# Editing a nanobody against a cyclic nucleotide-binding domain-containing protein

The target is a cyclic nucleotide-binding domain-containing protein from Acanthopleuribacteraceae.

Target sequence: MNTMAQIEIILFLREVKLFQYCSASEILGIAGIAHERVFPADQTIYLPGDPTEFLFCVVEGHIQLEQPDEHGNSESKVLGPHEAFGHREILSGRLRRGTAIAQTETRVLTIDSEDFFDLMANNIEIVKALFRKMLSPT

Starting nanobody, numbered sequentially along the chain: QVQLQESGGGLVQPGGSLRLSCAASGSISDVDMMGWYRQAPGKQREPVAISLINGRTFYAEPVKGRFTISRDNAQNKVYLQMNSLKPEDTAVYYCWLQEEYVLDASWGQGTQVTVSS

Structure prediction before any mutation:
Amino acid sequence: MNTMAQIEIILFLREVKLFQYCSASEILGIAGIAHERVFPADQTIYLPGDPTEFLFCVVEGHIQLEQPDEHGNSESKVLGPHEAFGHREILSGRLRRGTAIAQTETRVLTIDSEDFFDLMANNIEIVKALFRKMLSPT
Amino acid sequence: QVQLQESGGGLVQPGGSLRLSCAASGSISDVDMMGWYRQAPGKQREPVAISLINGRTFYAEPVKGRFTISRDNAQNKVYLQMNSLKPEDTAVYYCWLQEEYVLDASWGQGTQVTVSS
Repeated sequence: MNTMAQIEIILFLREVKLFQYCSASEILGIAGIAHERVFPADQTIYLPGDPTEFLFCVVEGHIQLEQPDEHGNSESKVLGPHEAFGHREILSGRLRRGTAIAQTETRVLTIDSEDFFDLMANNIEIVKALFRKMLSPT
Repeated sequence: QVQLQESGGGLVQPGGSLRLSCAASGSISDVDMMGWYRQAPGKQREPVAISLINGRTFYAEPVKGRFTISRDNAQNKVYLQMNSLKPEDTAVYYCWLQEEYVLDASWGQGTQVTVSS
């Protein structure tokens, strides 16, 4: 069920940290492939070894994320509004490294991996914006 | 540093019209988006309309067909023409501007619009 108007999706995506270096034009492209989804509390979104079909941006609610950190140690964190997850495995071409569970009833925007790659293939500026974000100290 | 100055607010009867203006000044890099938010008493600030640098515009559902955003890119001004005003449009209206590659948006101080019979 989609309850966000286009203006709301655009302005929400502008606040997602993963996309902070994207221009308005690039945000429009991302908004055009984003779909709302609601997970009930305690629903497992993915487990280690699952295929990487989507990345997610939290609109409302909280996600419990357990995955290895940069040193291979298990890390547990809670993601809230404007935080993205599931994108690193898509970008690296790997299976899921960890577990994502809706801690509360959680509304997200989903972005299909193939749609995301198609978007990037047609607009190098999105790729450059993502590199700038992911290679920056913060 | 960008400074935003709104004007054009006031008291108007239902069905009336107002035109809001906003001028941006200061050290402005390339503007990516400009627009308007509003905050009614007891409610959270909500978007009303945005205008992107490429000329595309987007409106919140309650104002579609009644409000028109326009901008003057050369002077970094944005306007909001508000027609067919309703009591539920009563709010403080904030001008808003996002510069390309600048993380924080700039906000005006707000201008009061009151729609009352």

All structures and binding outcomes here are predictions from modelled interfaces, not measurements.

## Mutant 1: E100L

For binding to the target, E100L is predicted to be harmful. The binder's E100, in the CDR3 loop, only grazes the target's S23. Leucine replaces its negative charge with a hydrophobic branch, and the nanobody can no longer be placed reliably on the target. So faint a contact does not explain the loss. The starting sequence remains the best design so far.

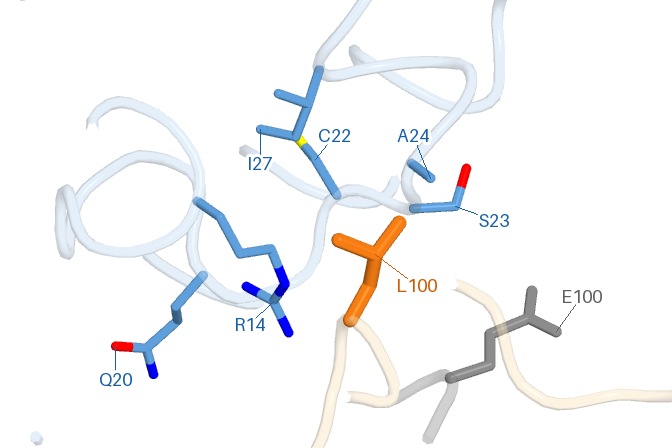
E100L overlaid on the earlier pose, with the old side chain in gray, the new one in orange and target residues including R14, S23 and A24 in blue. In every panel, a dashed line is a polar contact in that particular model; the text counts only contacts that most of the models share.

## Mutant 2: Y101G

Once Y101G is introduced, the nanobody is predicted to bind more tightly. Despite its size, this CDR3 tyrosine only brushes the target's Y21 and R132. Glycine lies lightly against the target's Q20 and Y21, while the binder's neighbouring E100 now settles against S23.

Glycine has no side chain and allows backbone angles that other residues resist, so trading an underused ring for that freedom may let the loop sit closer. Y101G is carried forward.

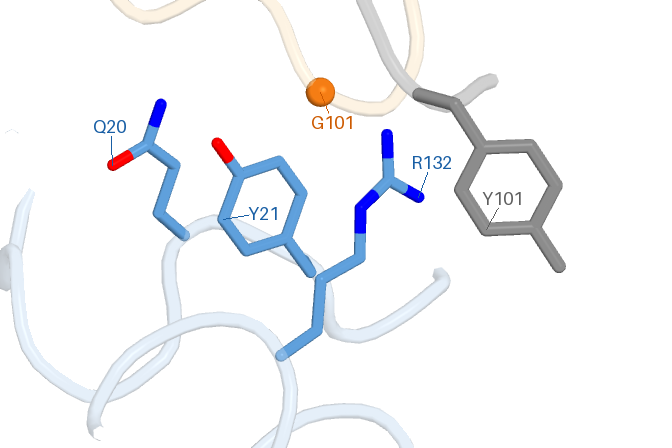
Y101G beside the target's Q20, Y21 and R132.

## Mutant 3: L103S

The prediction classes L103S as affinity-neutral. In CDR3, L103 rests against Q20 in a target loop, whereas the smaller, polar serine finds no lasting partner. Elsewhere, the binder's R56 regains a contact with the target's L28 that it had in the starting design. That may offset the loss, or the leucine may simply contribute little. The edit is not kept.

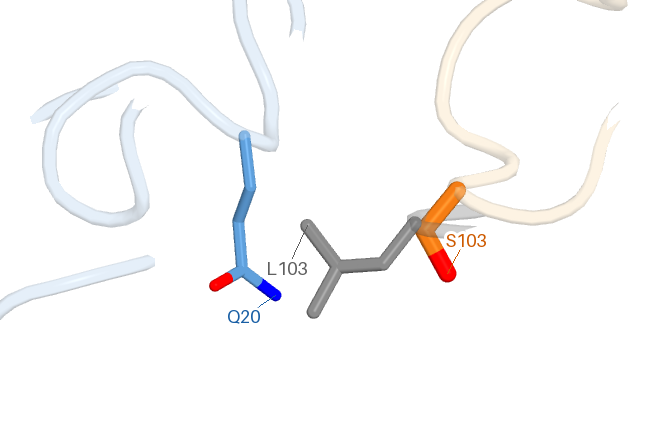
L103S beside the target's Q20.

## Mutant 4: W96I

With the best design so far as the baseline, W96I sharply lowers predicted affinity. W96, at the base of CDR3, lies against L11 on a target helix. Isoleucine is also hydrophobic, yet the mutant has no dependable binding pose. The shorter, branched side chain probably cannot match the reach and broad surface of tryptophan, so W96 stays.

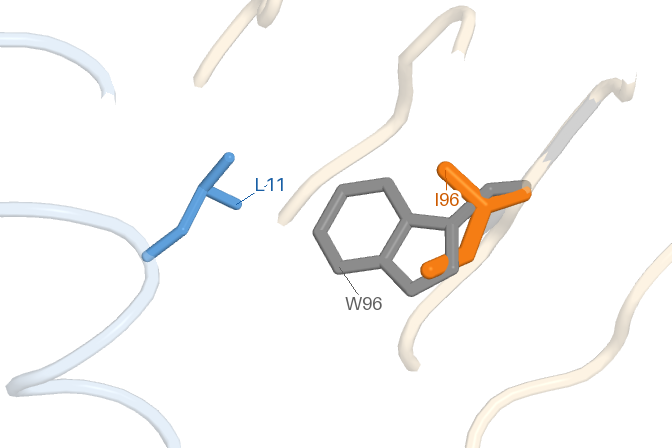
W96I overlaid on the earlier pose, next to the target's L11.

## Mutant 5: L52G

For predicted binding, L52G makes little difference. L52 in CDR2 covers the target's A24 and L28, a helical turn apart, and glycine gives up both contacts. Its neighbours step in: the binder's I53 takes over A24 and L28, and N54 forms a hydrogen bond to the target's S25.

The loop appears to compensate by covering the same hydrophobic patch with another side chain. With no net gain, L52 is retained.

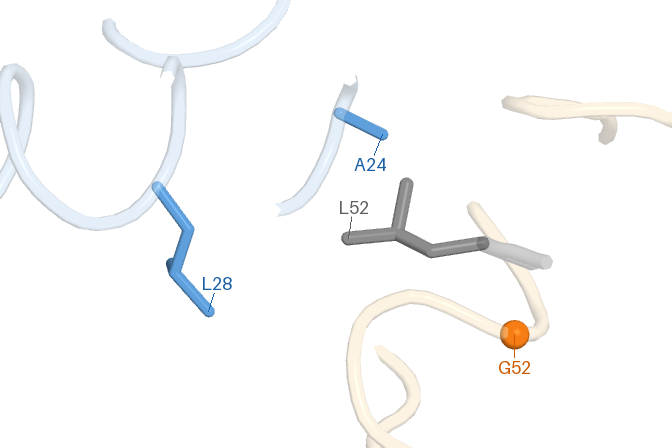
L52G beside the target's A24 and L28.

## Mutant 6: D32K

With D32K in place, the nanobody becomes a far weaker binder in the prediction. In the best design so far, D32 in CDR1 forms a salt bridge with the target's R14, nestles against S23 and A24, and hydrogen-bonds to the backbone of A24.

Lysine yields no credible complex. It would bring a positive charge near R14 and could not accept the backbone hydrogen bond, either of which could explain the loss. D32 stays.

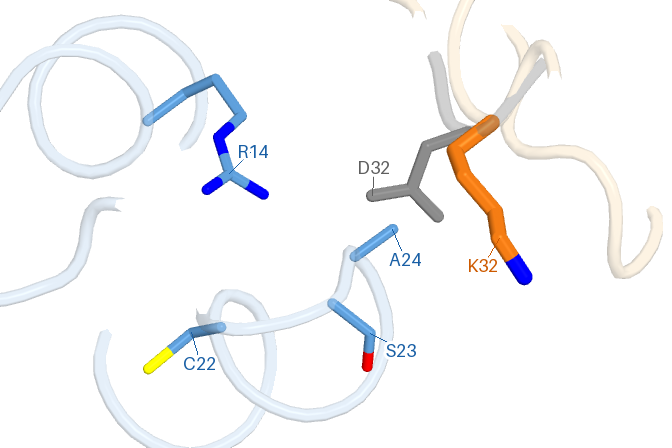
D32K overlaid on the earlier pose, among the target's R14, C22, S23 and A24.

## Mutant 7: W96S

W96S is classed as strongly affinity-reducing in the prediction. A small hydroxyl-bearing side chain replaces the ring that meets the target's L11, and the nanobody's placement becomes uncertain. Since both polar serine and hydrophobic isoleucine fall short, the position seems to need size as well as nonpolar character. The edit is dropped.

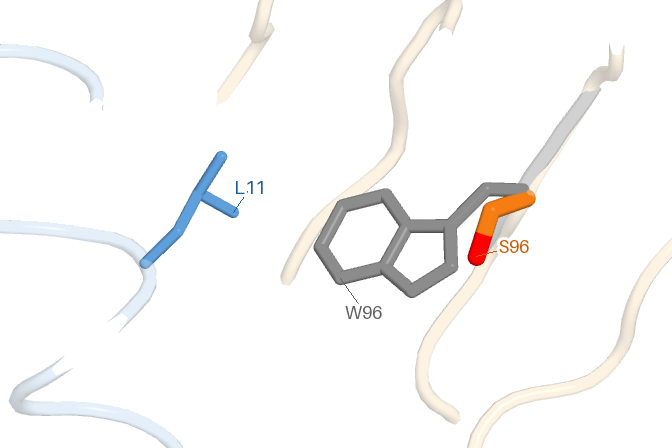
W96S overlaid on the earlier pose, next to the target's L11.

## Mutant 8: D32W

Compared with the best design so far, D32W greatly lowers computed affinity. Tryptophan offers ample surface but has no carboxylate to pair with the target's R14 or accept a hydrogen bond from the A24 backbone. No reliable pose emerges. A neutral replacement fares poorly too, which suggests that charge repulsion alone is not the issue at this position. D32 is retained.

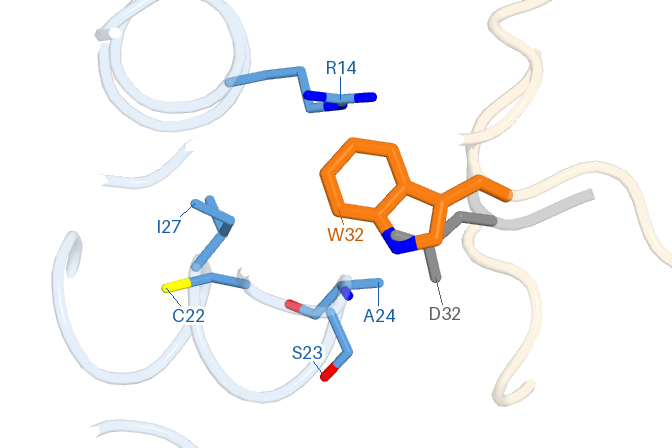
D32W among the target's R14, C22, S23, A24 and I27.

## Mutant 9: I53S

For binding to the target, I53S is predicted to be beneficial. With L52 present, I53 in CDR2 has no persistent contact with the target, and neither does the serine that replaces it. The visible change is that the binder's R56 again leans on the target's L28.

That contact also returns with the neutral L103S, so it does not fully explain the gain. A small polar residue may suit an exposed position or subtly reshape the loop. I53S is carried forward with Y101G.

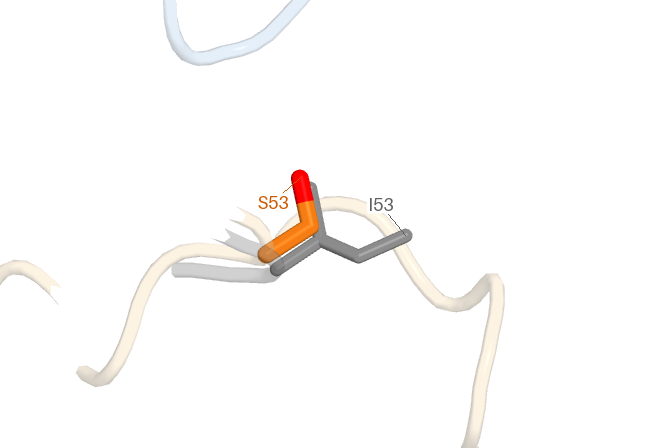
I53S, with no target residue close enough to be drawn.

## Mutant 10: E100L

Once E100L is added to Y101G+I53S, the nanobody becomes a tighter predicted binder. Leucine sits against the target's S23, just as glutamate does. In addition, the binder's M33 reaches the target's I27, and the backbone of G101 forms a hydrogen bond to the target's Q20.

The same edit is unfavorable in the starting design, so its effect depends on the surrounding sequence. The adjacent glycine plausibly gives the loop room to accommodate leucine, although no mutant separates its role from that of I53S. The best design so far is now I53S+E100L+Y101G.

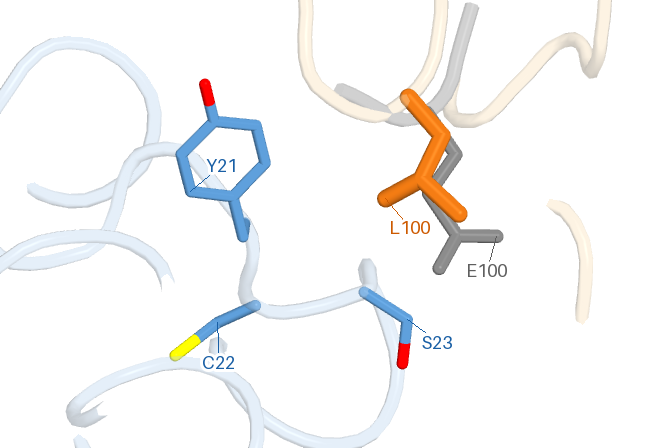
E100L beside the target's Y21, C22 and S23.

## Mutant 11: D32L

The computed verdict on D32L is strongly affinity-reducing. Leucine is much closer to aspartate in size and branching than lysine or tryptophan is, yet it too leaves no convincing bound arrangement. All three replacements remove the carboxylate, pointing to the salt bridge with the target's R14 and the hydrogen bond to A24 as the likely essentials. D32 stays.

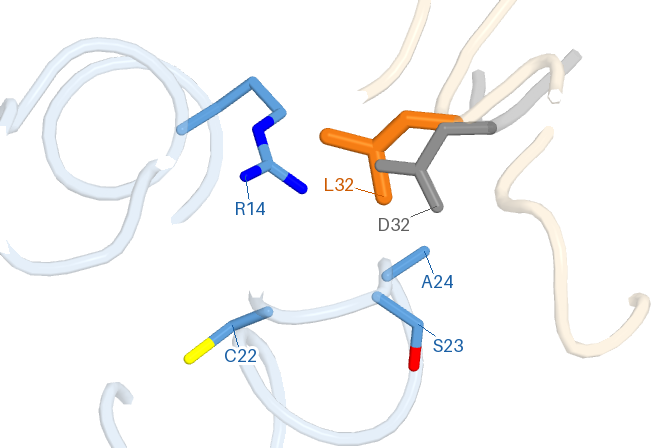
D32L overlaid on the earlier pose, among the target's R14, C22, S23 and A24.

## Mutant 12: M33D

Against the best design so far, M33D lowers predicted affinity by a wide margin. The flexible, nonpolar M33 in CDR1 fits among the target's I10, R14, A24 and I27. With aspartate, the nanobody has no well-defined position on the target.

An acid near R14 might look attractive, but it probably sacrifices hydrophobic packing and pays to bury a charge beside two isoleucines. M33 is kept.

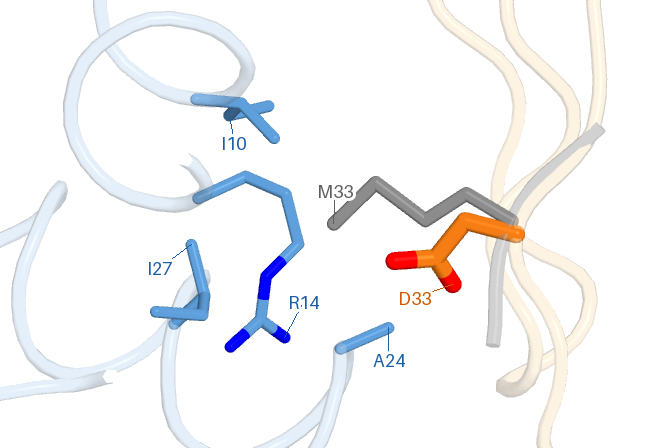
M33D overlaid on the earlier pose, among the target's I10, R14, A24 and I27.

## Mutant 13: L52F

For modelled binding, L52F is very harmful. Phenylalanine preserves the hydrophobic character that suits the target's A24 and L28, but the complex can no longer be modelled with confidence. Glycine is tolerated here in an earlier design, so excess bulk seems the likeliest problem: a rigid ring may not fit where leucine does. The edit is set aside.

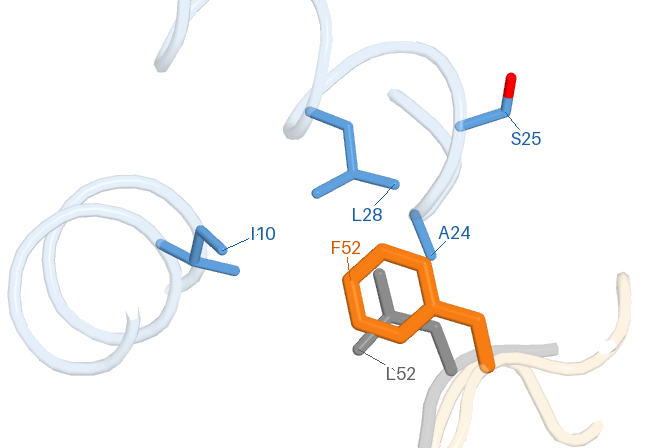
L52F beside the target's I10, A24, S25 and L28.

## Mutant 14: L52W

Once L52W is introduced, the nanobody is expected to bind far more weakly. An even larger ring replaces the leucine facing the target's A24 and L28, and again no trustworthy pose results. The position appears to have a size limit, with the loop able to adjust around a gap but not around an aromatic side chain. L52 stays.

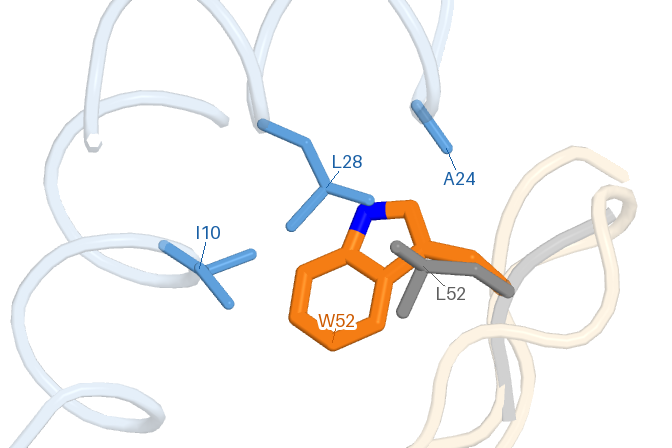
L52W overlaid on the earlier pose, beside the target's I10, A24 and L28.

## Mutant 15: Q98D

The prediction classes Q98D as affinity-reducing. Q98 in CDR3 rests against the target's R14. Aspartate turns that contact into a salt bridge, and the binder's L100 picks up the target's Y21.

These look like gains, so the contacts do not account for the result. One possibility is that R14, already paired with the binder's D32, cannot repay the cost of stripping water from a second acid. Q98 is retained.

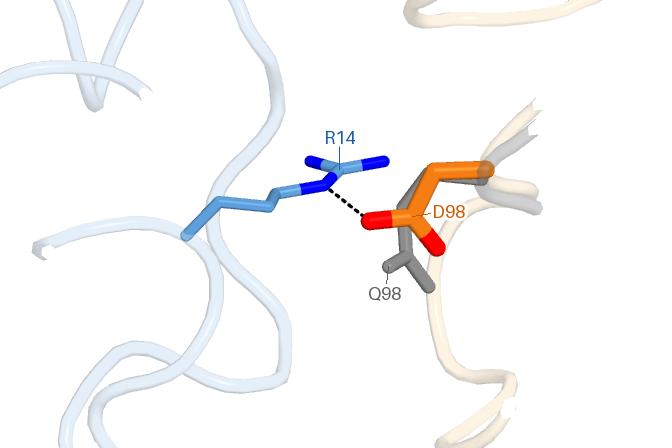
Q98D beside the target's R14.

## Mutant 16: L100D

With the best design so far as the baseline, L100D steeply lowers predicted affinity. Where leucine sits snugly against the target's S23, aspartate only skims S23 and R14. The binder's Q98 gains a hydrogen bond to R14, but the one from the G101 backbone to the target's Q20 is lost.

With G101 and S53 present, leucine outperforms both acidic residues here, perhaps because a nonpolar side chain helps hold CDR3 against the target loop. L100 stays.

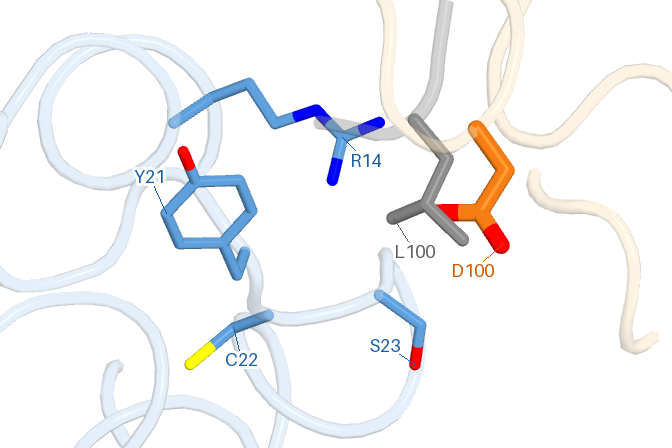
L100D among the target's R14, Y21, C22 and S23.

## The final design: I53S+E100L+Y101G

The best design overall carries I53S+E100L+Y101G. It is predicted to bind far better than the starting nanobody, and its interface is modelled with confidence.

Final sequence: QVQLQESGGGLVQPGGSLRLSCAASGSISDVDMMGWYRQAPGKQREPVAISLSNGRTFYAEPVKGRFTISRDNAQNKVYLQMNSLKPEDTAVYYCWLQELGVLDASWGQGTQVTVSS

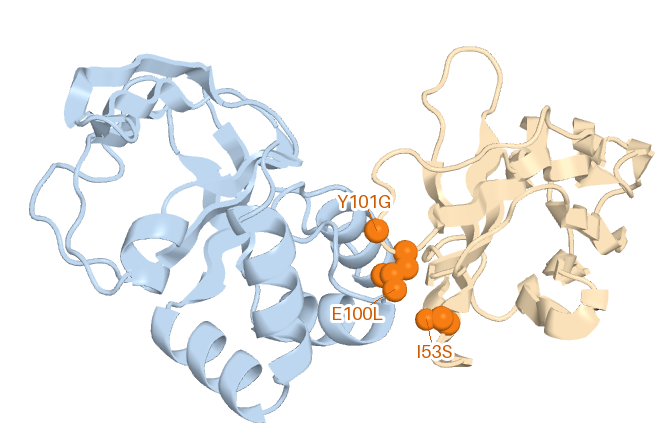
The whole final complex, with the target in pale blue, the binder in pale orange and the side chains changed by I53S+E100L+Y101G as orange spheres.

## What this target wants from a binder

The predictions favor a precise polar anchor beside a hydrophobic face. The binder's D32 is the anchor, its short acidic side chain engaging both the target's R14 and the A24 backbone. Next to it, nonpolar M33 reaches the target's I10 and I27, while the large ring of W96 covers L11. The target's A24 and L28 suit a medium-sized aliphatic residue such as the binder's L52. The binder's Y37, P47, I50 and F58 extend the packing across the target's I7, I10 and L11, although no edit tests them.

Along the target loop from Q20 to S23, the predictions favor glycine at binder position 101 and leucine at 100, with the leucine helping in a design that already has G101 and S53. Serine is preferred to isoleucine at 53 despite making no lasting contact, and position 103 tolerates serine.

The changes to avoid, according to the predictions, are removing the carboxylate at 32, shrinking W96, putting an aromatic ring at 52, and placing aspartate at 33, 98 or 100, however inviting the target's nearby R14 may look.